Our target is a steroid delta-isomerase from Mycobacteriaceae. The site in question is a short helix and the loops around it, a surface that mixes charged side chains with hydrophobic patches.

Here is the target sequence: MTDTPDLTATITETVSRYLHLIATGTADQILELFAEDASVEDPVGTAPRVGSTEIREFFASLGALERTTTLQSLRVCGQEAAFQFRIAFDAGDGPLHLEPIDIMTFDVDGKITSVRSFFSASDIKAAE

And here is our starting design, a 94-residue minibinder: HLTPDEEARIAREDALKLIDSLFDTIDQYFRLWIDDPDFLERSLREAEELKAEARRIIRELPNDADLIRRTMNELMKAGWRLYNRVIRDYNASQ

Predicted complex (target, then binder):
Amino acid sequence: MTDTPDLTATITETVSRYLHLIATGTADQILELFAEDASVEDPVGTAPRVGSTEIREFFASLGALERTTTLQSLRVCGQEAAFQFRIAFDAGDGPLHLEPIDIMTFDVDGKITSVRSFFSASDIKAAE
Amino acid sequence: HLTPDEEARIAREDALKLIDSLFDTIDQYFRLWIDDPDFLERSLREAEELKAEARRIIRELPNDADLIRRTMNELMKAGWRLYNRVIRDYNASQ
Repeated sequence: MTDTPDLTATITETVSRYLHLIATGTADQILELFAEDASVEDPVGTAPRVGSTEIREFFASLGALERTTTLQSLRVCGQEAAFQFRIAFDAGDGPLHLEPIDIMTFDVDGKITSVRSFFSASDIKAAE
Repeated sequence: HLTPDEEARIAREDALKLIDSLFDTIDQYFRLWIDDPDFLERSLREAEELKAEARRIIRELPNDADLIRRTMNELMKAGWRLYNRVIRDYNASQ
């Protein structure tokens, strides 16, 4: 047995912290979870954002919105995670929500190397 | 140590980058999801007009970093409201 941290536990914590920071954190705090040359395809079908500058700008653009997140399910296999979460947001014109399914990959230190988020326009609902 | 003018310059440059990033995101979402060509063309035009107006507003603000950041936040909310309305209208037309 080595003294290295359990990678599954580290990945589980990283997913939880990612969702927490999406709701309450800054883009710089979110970026700390990412490997230097990571990519974000959100949703799947858009051009991936690659590297710290593009990823920071994407998450900073969300900072204008009130947001909440709830993890609904998570599976970790090796250096990959699949999870569904609820995100609610309001631009001042009433709350909307969606429940994306995300696939993340990680490096051996548990930093995020890729995010692919699965949702489409019909998944975006008015909250009631 | 930054002077107020240097803080304002940095805030203005950052605001323009964030506005460009938001509208690039909106453009990609519209092109991905809207398959009615006339609806797509109108939606992209609205987004481009709002982007151009938002950039003009930011460029014309006085050298006040806090004002620039507050105004940027409101303009980005306006971008998300445009996005929400277009997606809502598109979903209703399906």

Every structure and every binding outcome here is computed, not measured.

The binder's first helix runs along the target helix around E57 and S61 and reaches the target loop from D42 to R49. Its third helix covers target residues L62, L65, L96 and A121. We compare each mutant with the current lead, beginning with the starting design, and mutations are always in the binder.

We begin with R81->I, in the third helix, and computed binding holds level. Arginine rests against target A91 and D93 and hydrogen-bonds to the A91 backbone. Isoleucine keeps both contacts without the bond, while binder D24 gains a salt bridge to target R49. We keep arginine.

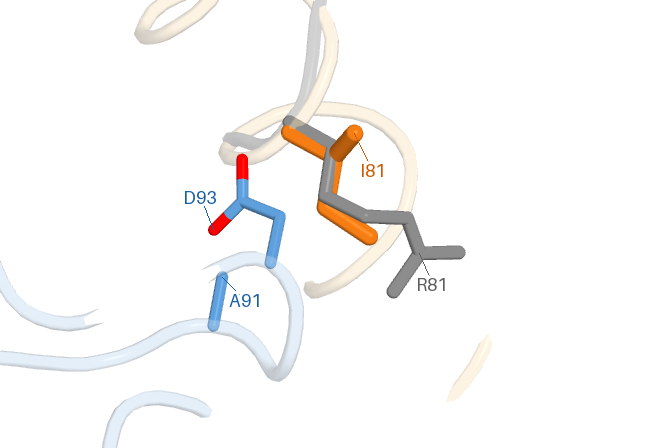
R81->I beside target A91 and D93, with the old side chain gray, the new one orange and target residues blue. In every panel, a dashed line is a polar contact in that particular model; the discussion ignores those that don't recur across predictions.

Y90->W, near the end of that helix, is expected to help. Tyrosine has no steady contact with the target, and tryptophan only grazes target A121, so the contacts hardly explain the gain. This mutant becomes the current lead.

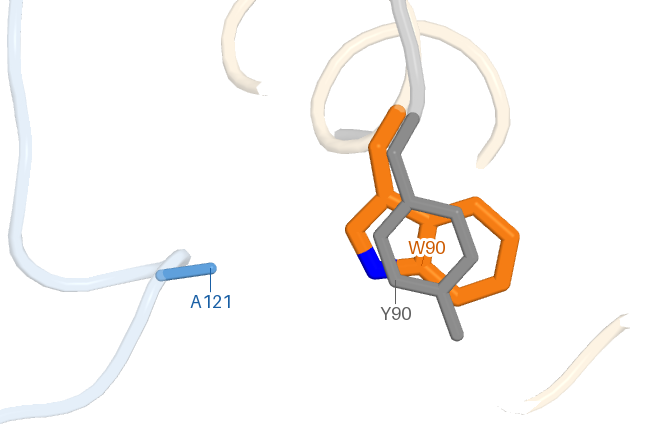
Y90->W beside target A121.

One turn back, I87->V makes no real difference to the prediction. The smaller side chain exchanges target A121 for I124, one hydrophobic partner for another, and binder N84 gains a hydrogen bond to target D93. Isoleucine stays.

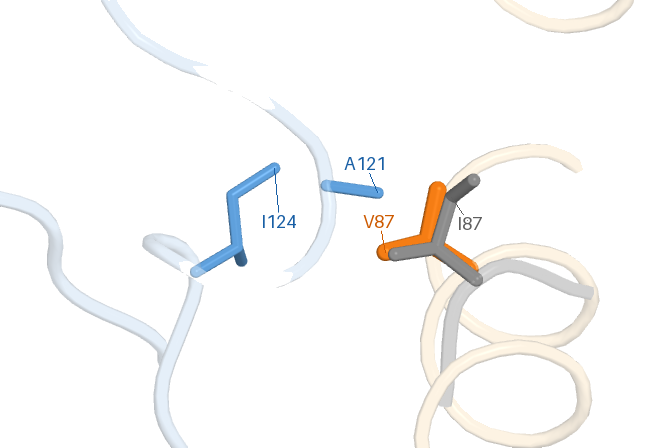
I87->V with target A121 and I124.

With R81->A, the modelled interaction is about the same, and the current lead stands. Alanine loses the backbone bond and scarcely reaches target A91 and D93. Binder R88 now bonds to the backbone of target D93 and G94, which may compensate.

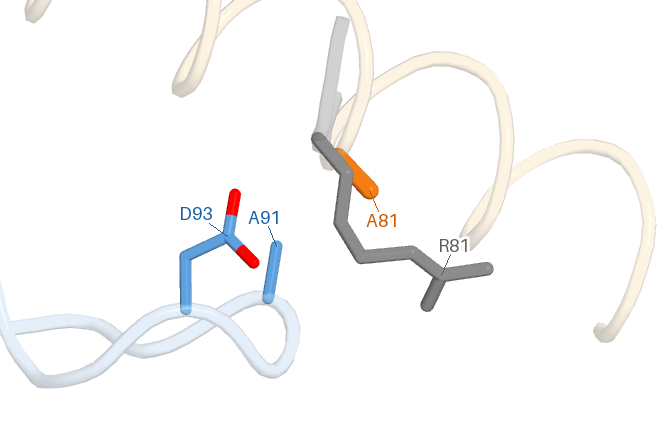
R81->A with target A91 and D93.

Over on the first helix, W33->Y comes out behind in the prediction. Tryptophan spreads across target F119, S120, A121 and I124, whereas tyrosine keeps only S120 and A121. The smaller ring probably covers too little of this hydrophobic patch, and we retain tryptophan.

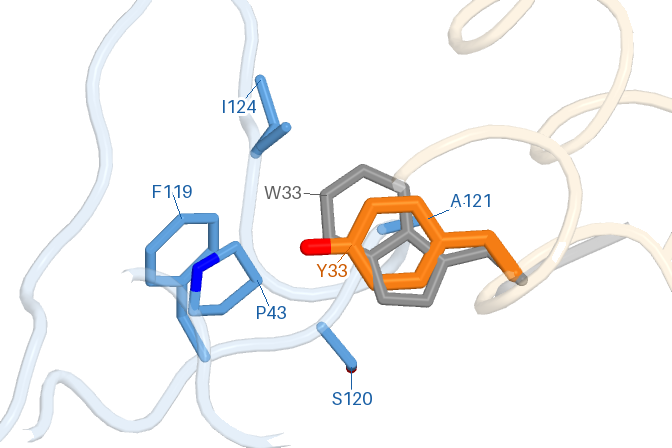
W33->Y with target F119, S120, A121 and I124.

Next come E7->L and L18->I together, both in the first helix, and computed binding goes up. Position 7 makes no steady target contact either way. At 18, contact shifts from target E57 and A60 to A60 and S61, while binder S21 settles against target E57 and binder M76 against target A64. Isoleucine may seat the helices better, but we cannot separate the two mutations. Both enter the current lead.

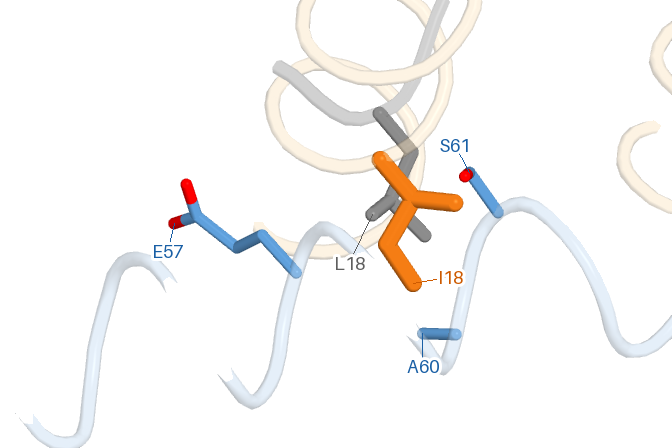
L18->I with target E57, A60 and S61.

Further along, Y29->R makes the modelled interaction stronger. Tyrosine bonds to the backbone of target D42 and lies against P43 and T46. Arginine keeps that bond and P43, trades T46 for target F119, and adds a salt bridge to D42. Matching the aspartate's negative charge is the likely benefit, and we carry arginine forward.

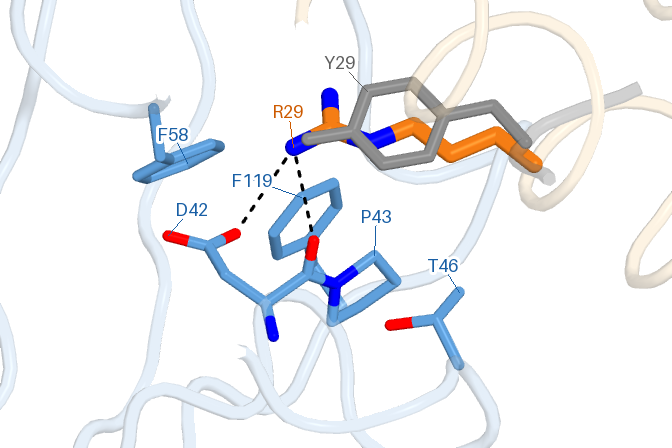
Y29->R with target D42, P43, T46 and F119.

A turn later, L32->R ties with the current lead in the prediction. Both side chains lie over target G45. Arginine adds a hydrogen bond to the backbone of target V44, but such a bond may do little more than replace one to water. Leucine remains.

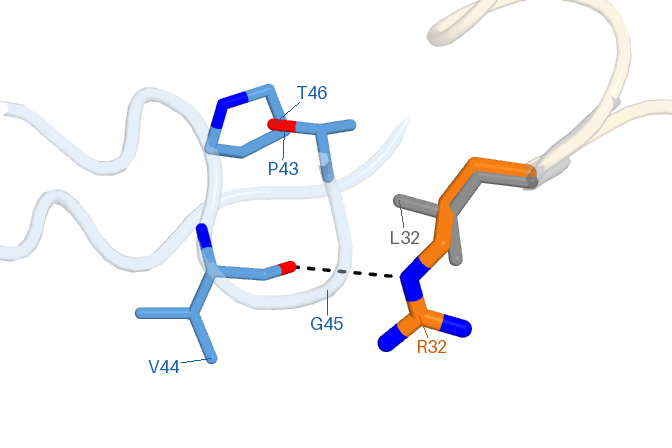
L32->R with target V44 and G45.

Now take S21->W with W80->Q, one on each contacting helix. Computed binding goes down sharply. Serine hydrogen-bonds to target R49 and touches E57; tryptophan leans on target R49, E54 and E57 without those bonds. At 80, glutamine keeps target L65 and reaches A91, but gives up L62 and the bond to the S61 backbone. Either mutation could be responsible, and neither is kept.

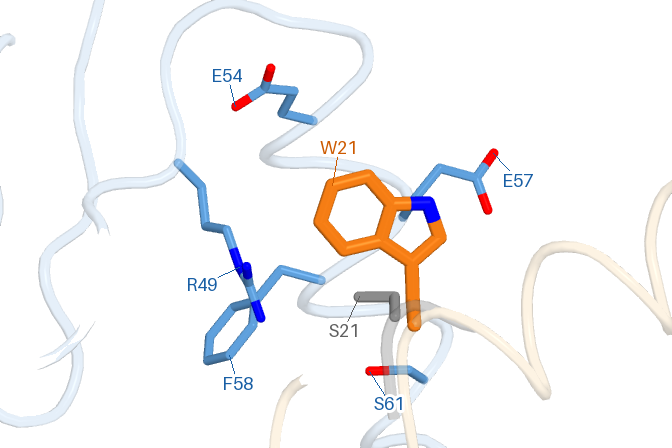
S21->W with target R49, E54 and E57.

Pairing S21->F with its neighbour L22->R gives a large predicted loss. Phenylalanine also forfeits the bonds to target R49, while arginine brings a charge to where leucine meets target S61. Binder M76 and K77 both lose target A64. We may suspect bulk at 21, though neither pair isolates it. The current lead is unchanged.

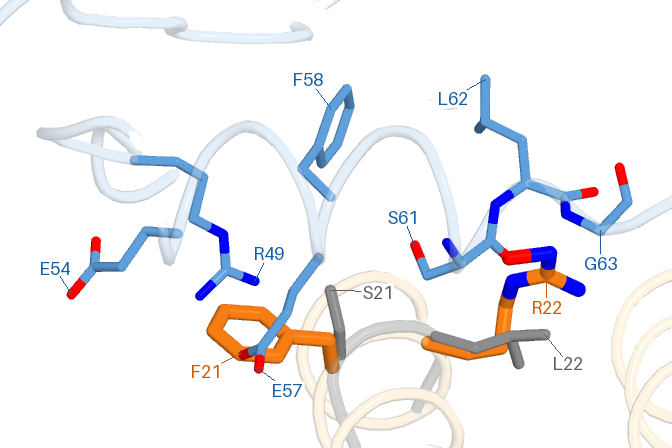
S21->F and L22->R with target R49, E54, E57 and S61.

I18->R is expected to hurt a great deal. Arginine keeps target A60 but loses S61. Binder D14 also loses its salt bridge to target R56, and binder S21 its bonds to target R49. A long, positive side chain seems to disturb the polar pairings on either side, so isoleucine stays.

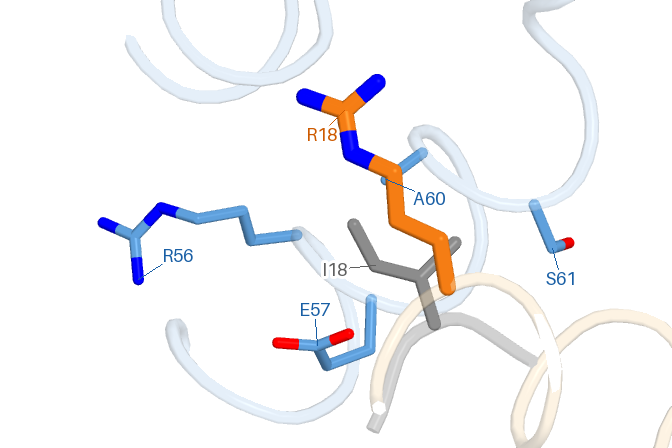
I18->R with target R56, E57, A60 and S61.

With Q28->I in the first helix and K77->H in the third, the modelled interaction gets much weaker. Isoleucine still touches target T46, but its side chain cannot make glutamine's bond to the A47 backbone. Position 77 moves from target A64 to L65, and binder D24 loses its salt bridge to target R49. The lost polar contacts are a plausible cause, though we cannot assign blame to one mutation. We drop both.

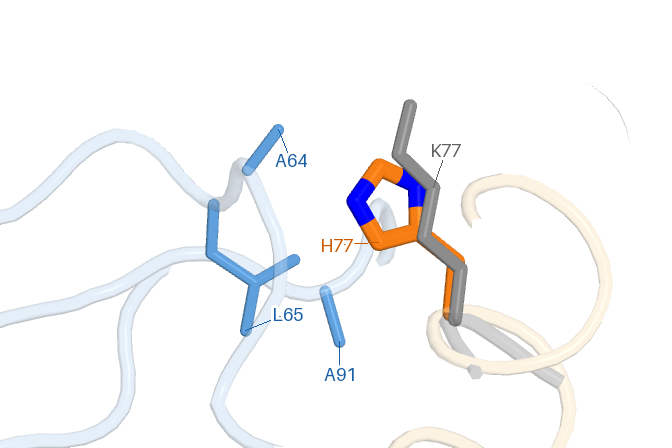
K77->H with target A64, L65 and A91.

W80->F leaves computed binding about where it is. Phenylalanine cannot bond to the backbone of target S61, yet it sits against S61, L62 and L65. That suggests the ring's hydrophobic cover matters more than the hydrogen bond. The current lead keeps tryptophan.

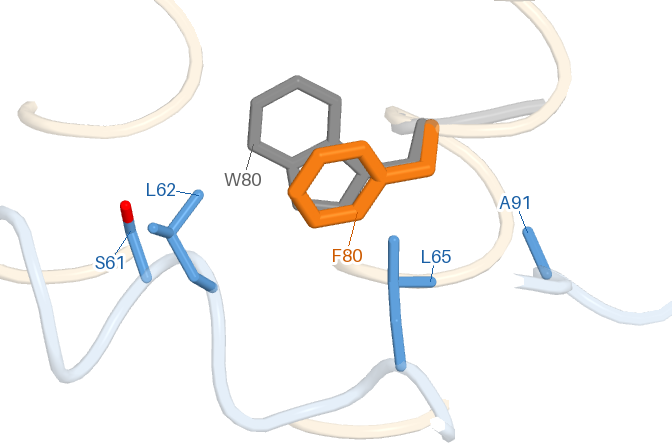
W80->F with target S61, L62 and L65.

Back on the first helix, K17->R is neutral in the prediction and is set aside. Lysine already lies against target E57, and arginine adds a salt bridge to it. Perhaps one positive side chain serves about as well as the other here.

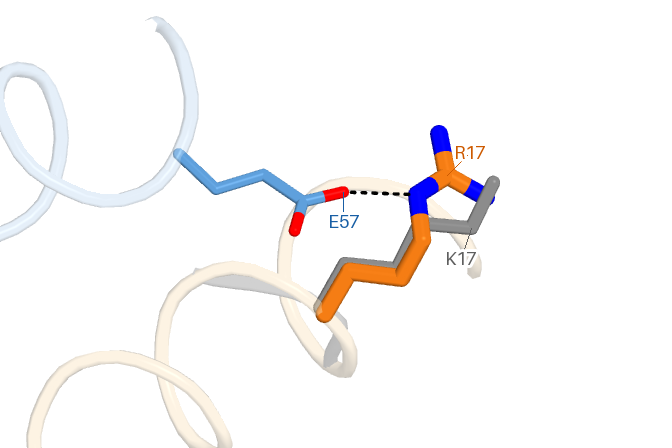
K17->R beside target E57.

For N73->Y, in the third helix, the modelled interaction hardly changes. Asparagine just brushes target A64, while tyrosine rests on G63 and A64. Binder K77 loses its own contact with target A64, which may cancel any benefit. We stay with asparagine.

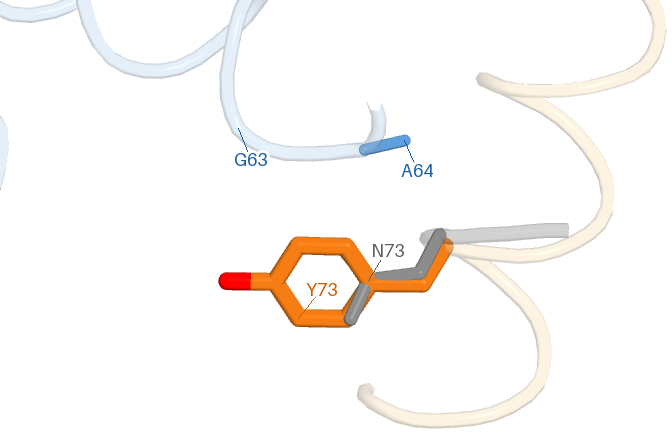
N73->Y with target G63 and A64.

Returning to position 18, I18->S brings a predicted loss and is discarded. Where isoleucine meets target A60 and S61, serine only skims A60, and binder M76 loses target A64. Taken with the arginine mutant, this points to a medium-sized hydrophobic side chain as the best fit.

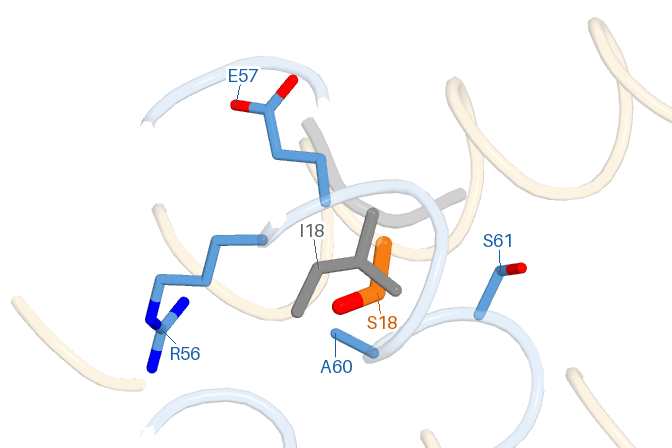
I18->S with target A60 and S61.

Y83->W and W90->L, both in the third helix, together come out even in the prediction. Position 83 goes from grazing target I124 to resting on F89 and I124, and position 90 remains at the fringe of target A121. The effects could be small or could offset each other. Neither mutation is adopted.

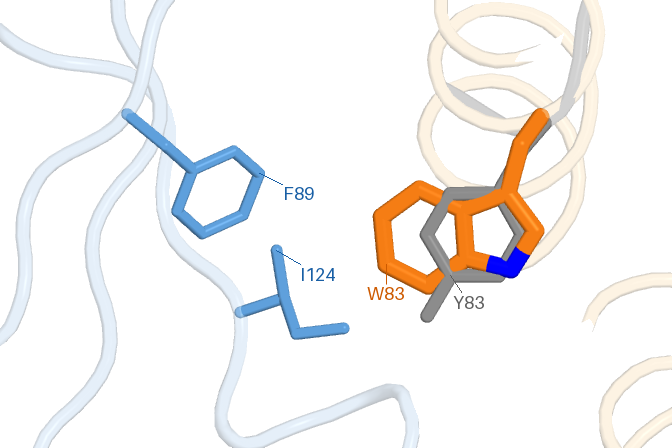
Y83->W with target F89 and I124.

Next door, N84->Y produces no clear change in computed binding. Asparagine touches target L96, and tyrosine adds F89, A91 and I124, while binder R81 loses its side-chain packing against target A91. The wider contact brings no evident reward, and asparagine stays.

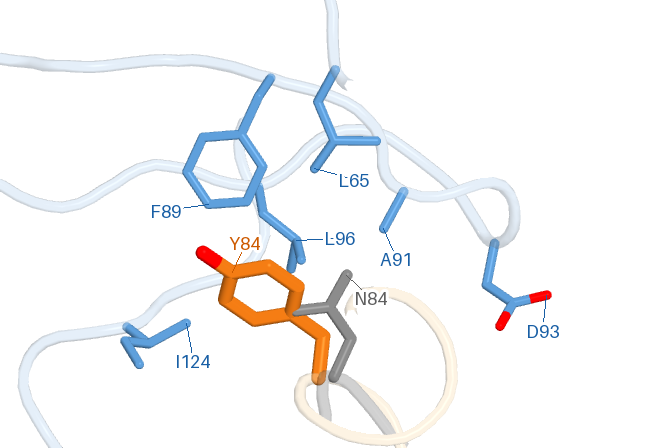
N84->Y with target F89, A91, L96 and I124.

So the best design in the series carries E7->L, L18->I, Y29->R and Y90->W, and it comes out far ahead of the start in the prediction.

Its sequence is: HLTPDELARIAREDALKIIDSLFDTIDQRFRLWIDDPDFLERSLREAEELKAEARRIIRELPNDADLIRRTMNELMKAGWRLYNRVIRDWNASQ

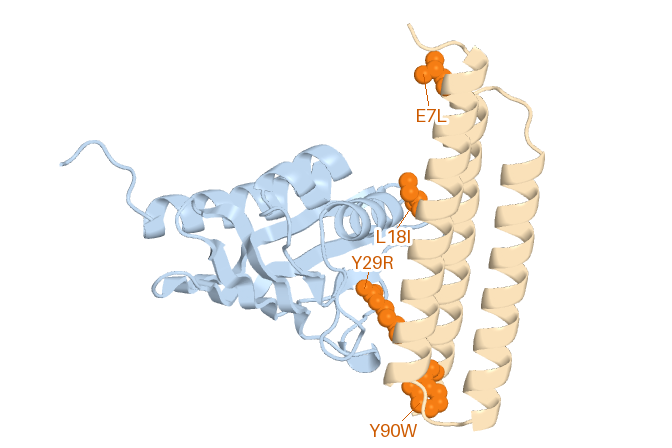
The whole final complex, with the target pale blue, the binder pale orange and side chains that differ from the start as orange spheres.

What, then, does this target want from a binder? Along the first helix, the predictions favor polar partners for the target's loop: arginine at 29 for target D42, glutamine at 28 for the backbone of target A47, and binder S21, D24 and T25 around target R49. Flanking these, they favor a compact hydrophobe such as isoleucine at 18, near the bridge from binder D14 to target R56, and tryptophan at 33 over target F119 and I124. On the third helix, they favor an aromatic ring at 80 against target L62 and L65, and, for less obvious reasons, tryptophan over tyrosine at 90.

Binder positions 17, 32, 73, 81, 84 and 87 tolerate the mutations tried, but extra contacts there bring no predicted gain. The predictions argue against arginine or serine at 18 and a smaller ring at 33. With less certainty, since these mutations come in pairs, they also warn against bulky rings at 21 and against giving up the glutamine at 28 or the aromatic ring at 80.